# Fitting a nanobody to an acidic face of a phosphocarrier protein

A surface that mixes carboxylates with exposed hydrophobic side chains poses a double problem: a binder must cover the greasy parts while leaving each charge with either water or a partner. The target here, a phosphocarrier protein from Verrucomicrobiota, presents such a surface. All structures and binding outcomes below are computed predictions, not measurements.

Target sequence: MSIQKELTIRNKMGMHARPAAQFVKRASKYQCDVWVEKDDEPVNGKSIMGLMMLAAGRGETIKIIADGSDAEAAVADLEELVTSGFGDSE

Starting nanobody: QVQLVESGGGSVQAGGSLRLSCAASGNTDSIRAMGWFRQGPGKEREGVASILLRIDRAYYTDSVKGRFTISQDNAKNTIYLQMNSLKPEDTAMYFCAGLDPDRAGPLRPGEAAYWGRGTQVTVSS

In silico complex, binder last:
Amino acid sequence: MSIQKELTIRNKMGMHARPAAQFVKRASKYQCDVWVEKDDEPVNGKSIMGLMMLAAGRGETIKIIADGSDAEAAVADLEELVTSGFGDSE
Amino acid sequence: QVQLVESGGGSVQAGGSLRLSCAASGNTDSIRAMGWFRQGPGKEREGVASILLRIDRAYYTDSVKGRFTISQDNAKNTIYLQMNSLKPEDTAMYFCAGLDPDRAGPLRPGEAAYWGRGTQVTVSS
Repeated sequence: MSIQKELTIRNKMGMHARPAAQFVKRASKYQCDVWVEKDDEPVNGKSIMGLMMLAAGRGETIKIIADGSDAEAAVADLEELVTSGFGDSE
Repeated sequence: QVQLVESGGGSVQAGGSLRLSCAASGNTDSIRAMGWFRQGPGKEREGVASILLRIDRAYYTDSVKGRFTISQDNAKNTIYLQMNSLKPEDTAMYFCAGLDPDRAGPLRPGEAAYWGRGTQVTVSS
């Protein structure tokens, strides 16, 4: 089962090393595949290196694509993380 | 531990069509994405099309959108590239590539875990 969700990066510094590690930590709890797409280019959402390669900054959009039995739970968890700005204070 | 074998290359006049095939064998369960790359004379290898195998989601470089279609037959561990409306600038060695689940993403040559030997496509005007 494939679920996708488009989200806007809100934190000031964007998808740098610490947000990427937080994303991977959450994504890795799930059995589903997790891909993250920016500008029609996907990366492995369970790879810190992959997420850093997106170079997604504040105001840019990413699409989370999850496939597997727990895809809905994974997307919901990751959406909360991204929309909260990865826990960063402004 | 994974072998990729391309076929279907050849010579064709501009406006013509070719279909490339790439069969994967070996420990293929780990391959999450496959794609086609090409290298023209004096140029660096560039991505052409890729597919996320489990979700059947395709990606294309801008110069081939609307003309090329990537597809798969997962029962045969095979991907295809249907190339229509071919142009002389499509002339290149076409390589099949595969990624495993530990790689960052499927679209750049440096991220491929496995490469085929390539098949030549020549488009004459």

Numbering is sequential along each chain, not by an antibody scheme.

The site lies mostly on the target's strands. Target Asp33 pairs with binder Arg32 and Arg54, while target Glu37, Asp40 and Glu41 pair with binder Arg57, Lys65 and Arg108, respectively. Binder Leu52 covers target Trp35 and Pro42, and the backbone of CDR3, the third binding loop, hydrogen-bonds to target Asn44. Each design makes its swaps in the best binder so far, the running best.

## CDR2 and the acidic strands

The modeled complex suggests that arginine 54 to asparagine with arginine 57 to alanine greatly loosens binding. The arginines form salt bridges to target Asp33 and Glu37, and Arg57 also rests on target Ile65. Without them the binder cannot be placed reliably. Removing two positive charges from an acidic interface is a plausible cause, and the starting design stays.

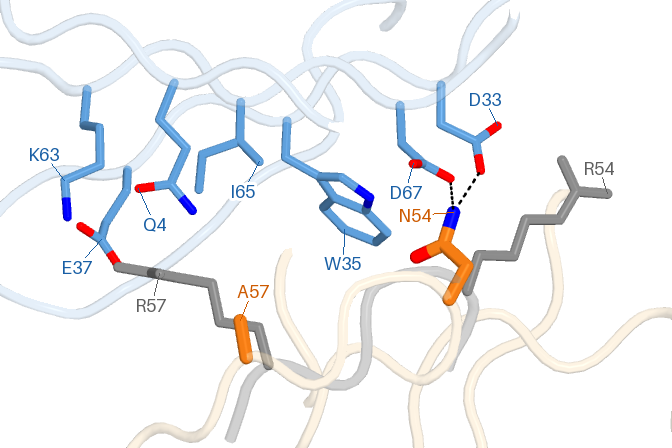
Arginine 54 to asparagine and arginine 57 to alanine near target Asp33, Glu37 and Ile65, with old side chains gray, new ones orange and target residues blue. Only one of the repeated predictions is pictured each time, with dashes for its possible hydrogen bonds; the description keeps to bonds found in a majority of the models.

Isoleucine 55 to valine with arginine 103 to serine is a large predicted gain for binding. In CDR2, the smaller valine keeps target Asp67 and adds target Ile65. In CDR3, serine preserves the backbone hydrogen bond to target Asn44. Elsewhere, binder Ala33 meets target Trp35, and binder Arg57 hydrogen-bonds to target Gln4. Less bulk may let the loops settle closer, though neither swap can be credited alone. This becomes the running best.

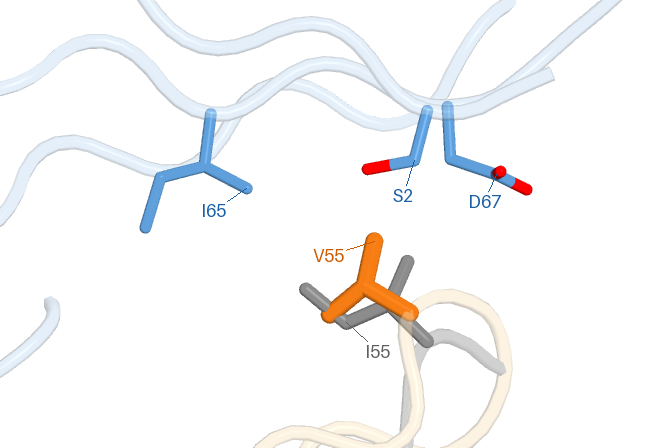
Isoleucine 55 to valine beside target Ser2, Ile65 and Asp67.

With arginine 54 to lysine and tyrosine 59 to lysine, predicted affinity falls far below the running best. Lys54 still pairs with target Asp33 and also touches Asp67. Tyr59 hydrogen-bonds to target Glu37 and lies across Glu37, Asp40 and Pro42. Its replacement keeps only Asp40 of these, while bridging to target Glu41, and the bond to target Gln4 disappears. Extra charge apparently does not repay what is lost, so neither swap is kept.

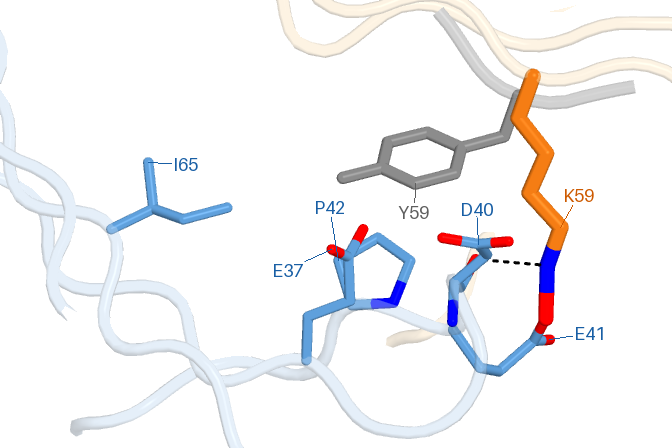
Tyrosine 59 to lysine among target Glu37, Asp40, Glu41 and Pro42.

## CDR3 and the region around target Trp35 and Pro42

The predicted outcome of alanine 33 to valine with glycine 105 to leucine is a loss of binding. Val33, in CDR1, stays on target Trp35, and Leu105 packs against target Val43 and Met53, which glycine only grazes. Binder Pro106 gains target Pro42, but binder Leu52 loses it and binder Arg32 leaves Trp35. The added bulk may displace its neighbors, and the pair is dropped.

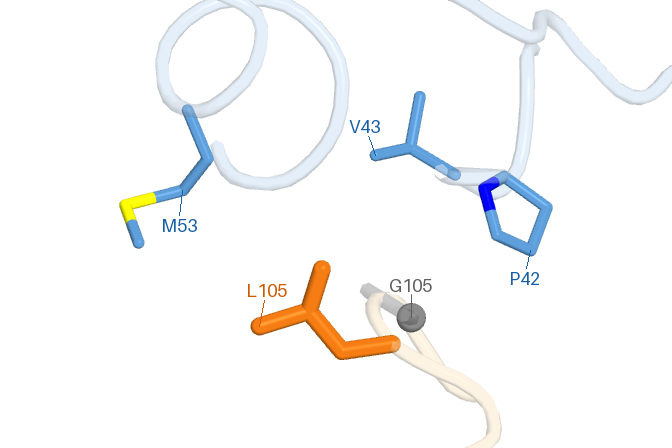
Glycine 105 to leucine beside target Pro42, Val43 and Met53.

Computationally, the binder carrying leucine 52 to isoleucine and arginine 108 to glycine binds much less favorably than the running best. No dependable arrangement emerges, leaving only the old contacts to reason from. Glycine cannot replace the salt bridge to target Glu41, and isoleucine, branched nearer the backbone, may fit target Trp35 and Pro42 differently. The running best stands.

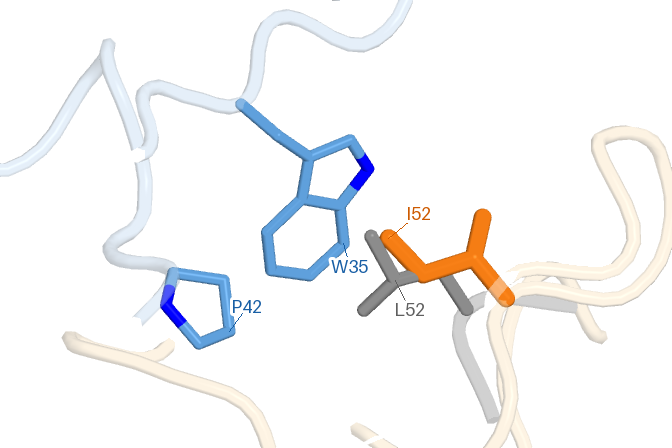
Leucine 52 to isoleucine with target Trp35 and Pro42.

Modeling suggests that serine 103 to arginine with alanine 113 to aspartate loosens binding. Position 103 keeps its backbone bond to target Asn44, and neither residue at 113 has a lasting target contact, so the contacts do not explain the loss. Serine may have contributed to the earlier gain, but a new negative charge on the binder of an acidic site could also be responsible. Both swaps are discarded.

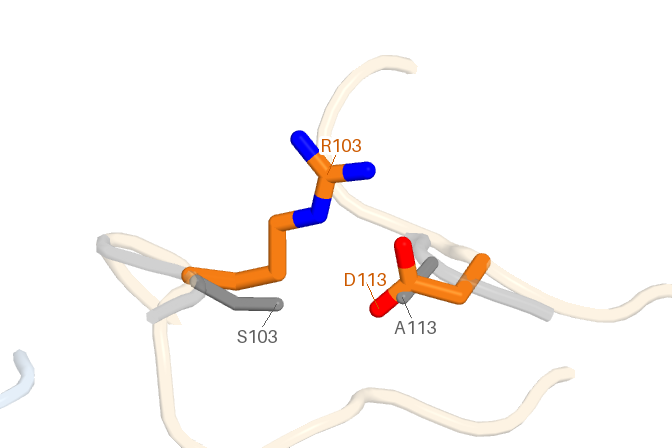
Serine 103 to arginine and alanine 113 to aspartate, with no target residue near enough to draw.

Serine 103 to threonine with arginine 108 to methionine is a large predicted loss for binding. Thr103 only brushes target Asn44 and Ser47, without the backbone hydrogen bond. Met108 finds target Met53 but gives up the salt bridge to Glu41. Binder Pro106 also replaces Leu52 on target Pro42, and the bond to target Gln4 goes. Hydrophobic contact seems a poor exchange for these polar links, and the design is set aside.

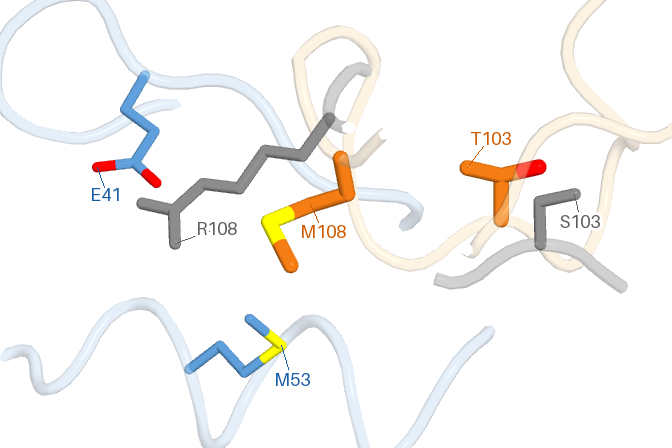
Serine 103 to threonine and arginine 108 to methionine with target Glu41 and Met53.

For tyrosine 59 to methionine with leucine 99 to isoleucine, computed affinity drops steeply. Lacking both ring and hydroxyl, Met59 retains target Pro42 but loses Glu37 and Asp40. In CDR3, Ile99 loses leucine's contact with target Trp35. Binder Arg32 and Ala33 also leave that ring, and binder Arg57 releases target Gln4. Either swap could drive this broad loosening, and neither is kept.

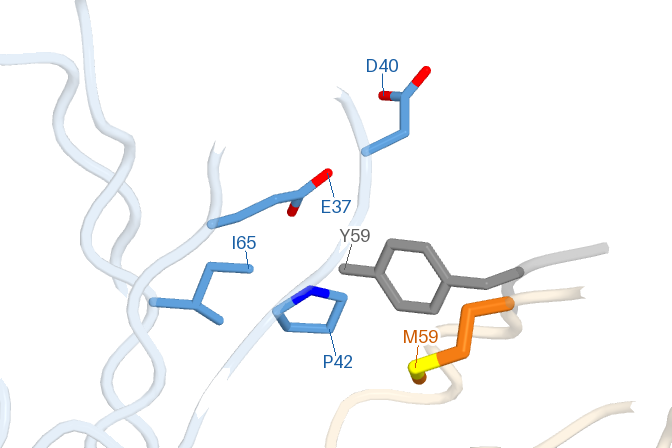
Tyrosine 59 to methionine near target Glu37, Asp40 and Pro42.

The expected outcome of leucine 99 to phenylalanine with glycine 105 to histidine is a gain in binding. Like leucine before it, His105 packs against target Val43 and Met53, but it also touches and hydrogen-bonds to target Glu41. Phe99 leaves target Trp35 and binder Leu52 leaves Pro42, while binder Pro106 takes up both. A polar ring plausibly suits this border between charge and grease, although histidine is not tested alone. Both swaps enter the running best.

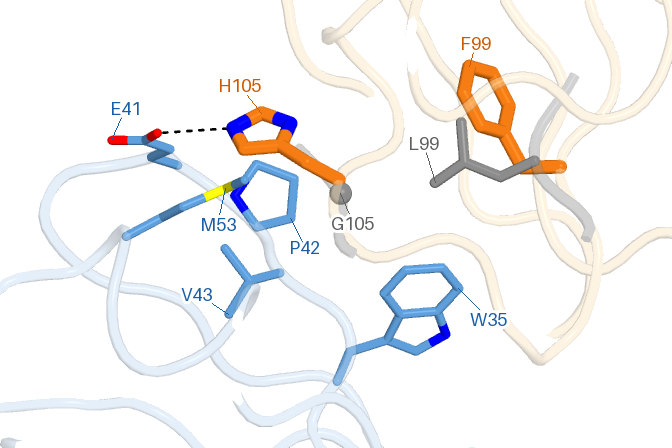
Glycine 105 to histidine and leucine 99 to phenylalanine with target Trp35, Glu41, Val43 and Met53.

Computationally, the binder with aspartate 102 to tyrosine and serine 103 to valine binds less favorably than the new running best. Position 102 only skims target Asn44 either way. Val103 keeps the backbone bond to Asn44 and adds target Trp35, but binder Arg108 loses its salt bridge to target Glu41. That indirect cost may outweigh the added packing, and the swaps are dropped.

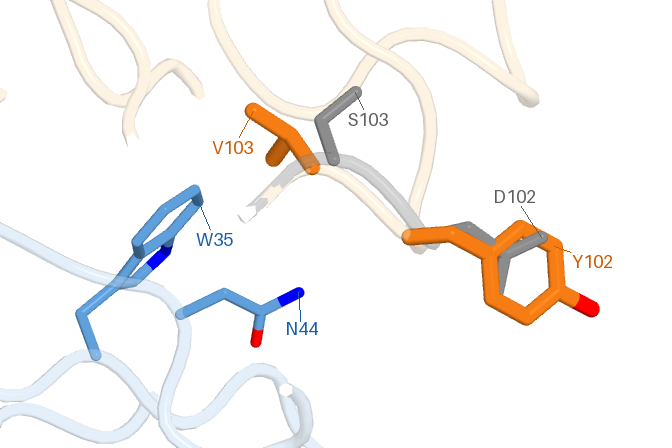
Serine 103 to valine and aspartate 102 to tyrosine near target Trp35 and Asn44.

## Both loops along target Trp35 to Val43

The modeled complex suggests that leucine 52 to tyrosine with proline 106 to isoleucine weakens binding sharply. Tyr52 stays on target Trp35, whereas Ile106 loses that ring and keeps only target Pro42. Binder Ala33 also leaves Trp35, binder Val55 moves onto it from target Ile65, and binder Arg54 gains a salt bridge to target Asp67. The larger ring or the loss of proline's rigidity may distort the fit. The running best is unchanged.

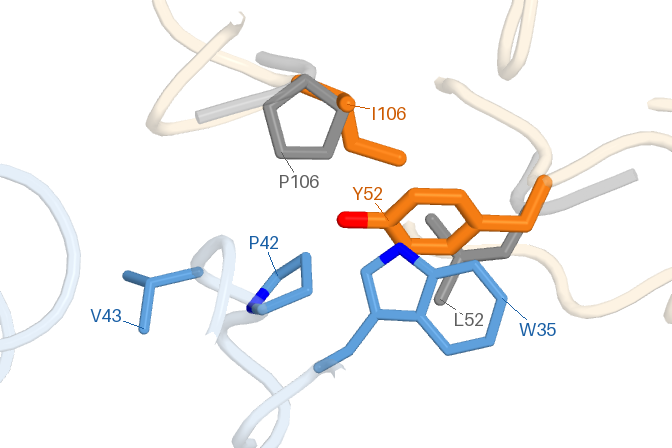
Leucine 52 to tyrosine and proline 106 to isoleucine with target Trp35, Pro42 and Val43.

Tyrosine 59 to phenylalanine with arginine 108 to asparagine is a predicted loss for binding. Phenylalanine preserves the ring's packing and extends it to target Glu41, but cannot hydrogen-bond to Glu37. Asn108 forfeits the Glu41 salt bridge and scarcely reaches target Met53. Binder Ala33 and Arg57 also slip off target Trp35 and Ile65, respectively. Two target carboxylates each lose a partner, which may explain the decline, and neither swap carries forward.

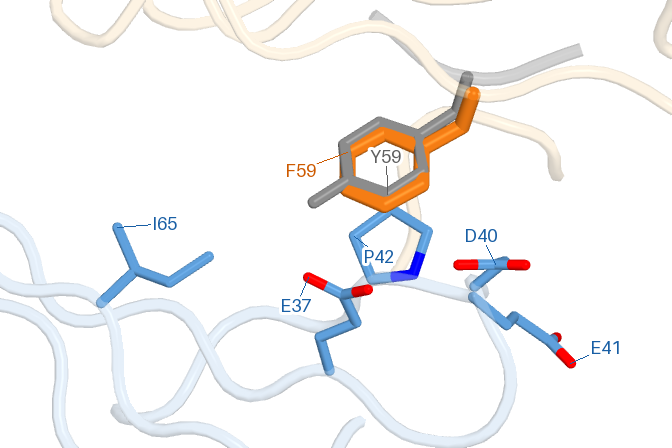
Tyrosine 59 to phenylalanine among target Glu37, Asp40, Glu41 and Pro42.

With leucine 52 to glutamate and histidine 105 to methionine, predicted affinity decreases greatly. The binder's position becomes uncertain, so new contacts cannot be read. Glutamate would bring a negative charge to target Trp35 amid several acids, and methionine cannot reproduce histidine's hydrogen bond to target Glu41. Either could hurt, and both are discarded.

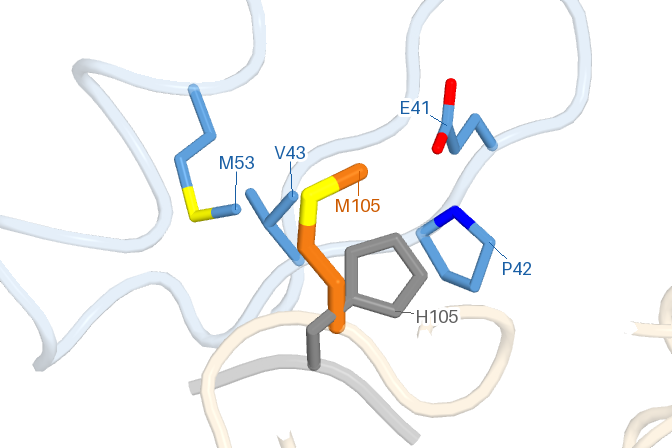
Histidine 105 to methionine beside target Glu41, Val43 and Met53.

The computed outcome of leucine 52 to valine with arginine 57 to asparagine is no real change in binding. Valine still covers target Trp35, although binder Ala33 loses it. Asn57 makes only glancing contact with target Glu37 and Ile65, so arginine's salt bridge seems dispensable here, perhaps because repulsion from nearby target Lys63 goes with it. This hints that losing Arg54 matters more in the first design, though the swaps and backgrounds differ. The running best keeps Leu52 and Arg57.

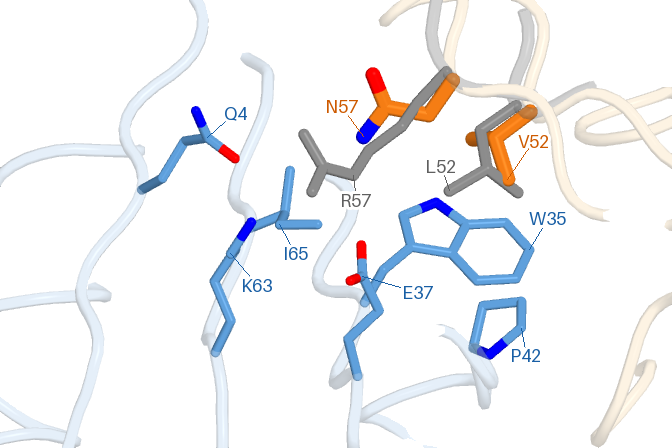
Arginine 57 to asparagine and leucine 52 to valine with target Trp35, Glu37, Lys63 and Ile65.

## The rim and the center of the interface

Computationally, the binder carrying leucine 107 to glycine and glutamate 111 to serine binds more favorably than the running best. Neither CDR3 position holds a consistent target contact just before or after the swaps, so direct contacts offer no explanation. Glycine might ease the loop's turn, or removing a negative charge might suit the acidic surface. This design becomes the running best.

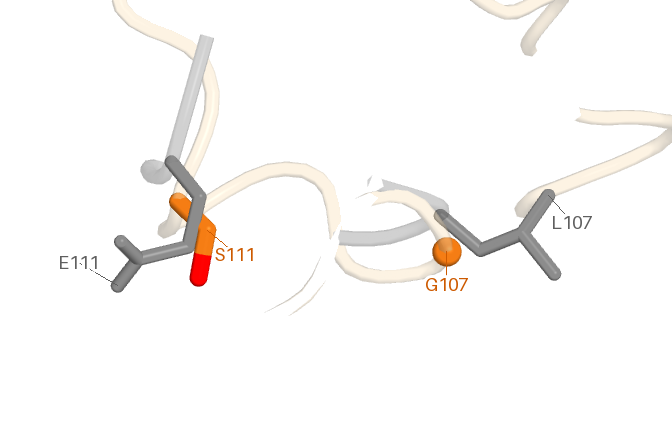
Glutamate 111 to serine and leucine 107 to glycine, with no target residue close enough to show.

Modeling suggests that leucine 52 to lysine with serine 103 to tyrosine greatly loosens binding. In the running best, Leu52 covers target Trp35 and, once again, Pro42, while Ser103 makes its backbone bond to target Asn44. The variant has no trustworthy placement. A charge on the hydrophobic patch or a bulky ring at 103 could be responsible, and neither swap is kept.

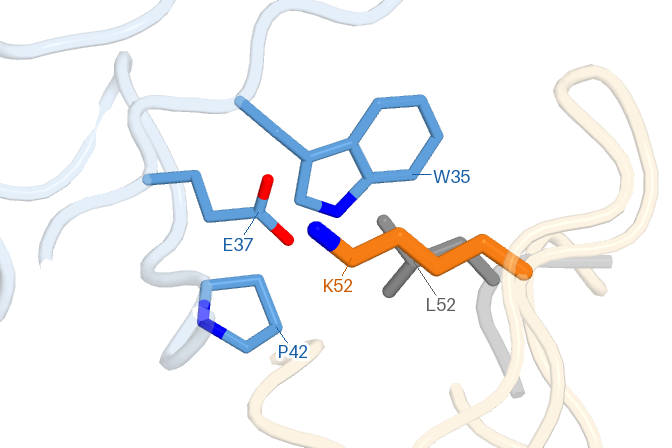
Leucine 52 to lysine near target Trp35, Glu37 and Pro42.

## The whole interface

The best design overall combines isoleucine 55 to valine, leucine 99 to phenylalanine, arginine 103 to serine, glycine 105 to histidine, leucine 107 to glycine and glutamate 111 to serine. It is predicted to bind far better than the start, with a confidently modeled interface.

Final sequence: QVQLVESGGGSVQAGGSLRLSCAASGNTDSIRAMGWFRQGPGKEREGVASILLRVDRAYYTDSVKGRFTISQDNAKNTIYLQMNSLKPEDTAMYFCAGFDPDSAHPGRPGSAAYWGRGTQVTVSS

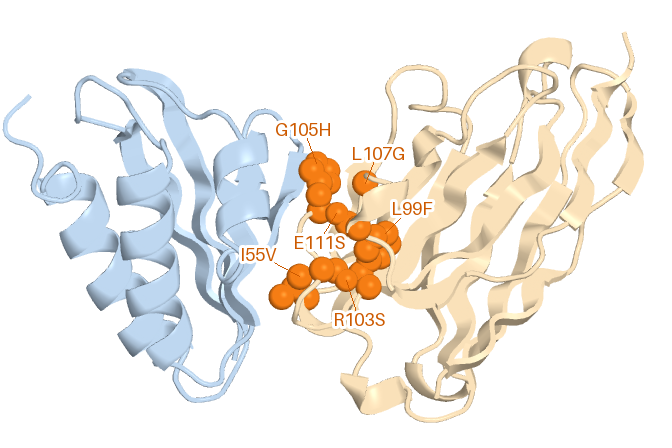
The final complex, with the target pale blue, the binder pale orange and side chains that differ from the start as orange spheres.

Because the swaps come in pairs, preferences at single positions remain inferences. The predictions favor a compact hydrophobic cover for target Trp35 and Pro42, supplied by binder Ala33, Pro106 and leucine, or perhaps valine, at 52, with Val55 nearby on target Ile65. Around it they favor partners for the acids: binder Arg32 and Arg54 for target Asp33, Tyr59 with its hydroxyl for target Glu37, Lys65 for target Asp40, and His105 and Arg108 for target Glu41. Along target Asn44 they favor backbone hydrogen bonds, with a small serine at binder position 103.

The designs predicted to bind worse point to what to avoid: a charge or large ring at binder position 52, more bulk at 103, replacement of Tyr59 or Pro106, and any change that breaks the salt bridge between binder Arg108 and target Glu41.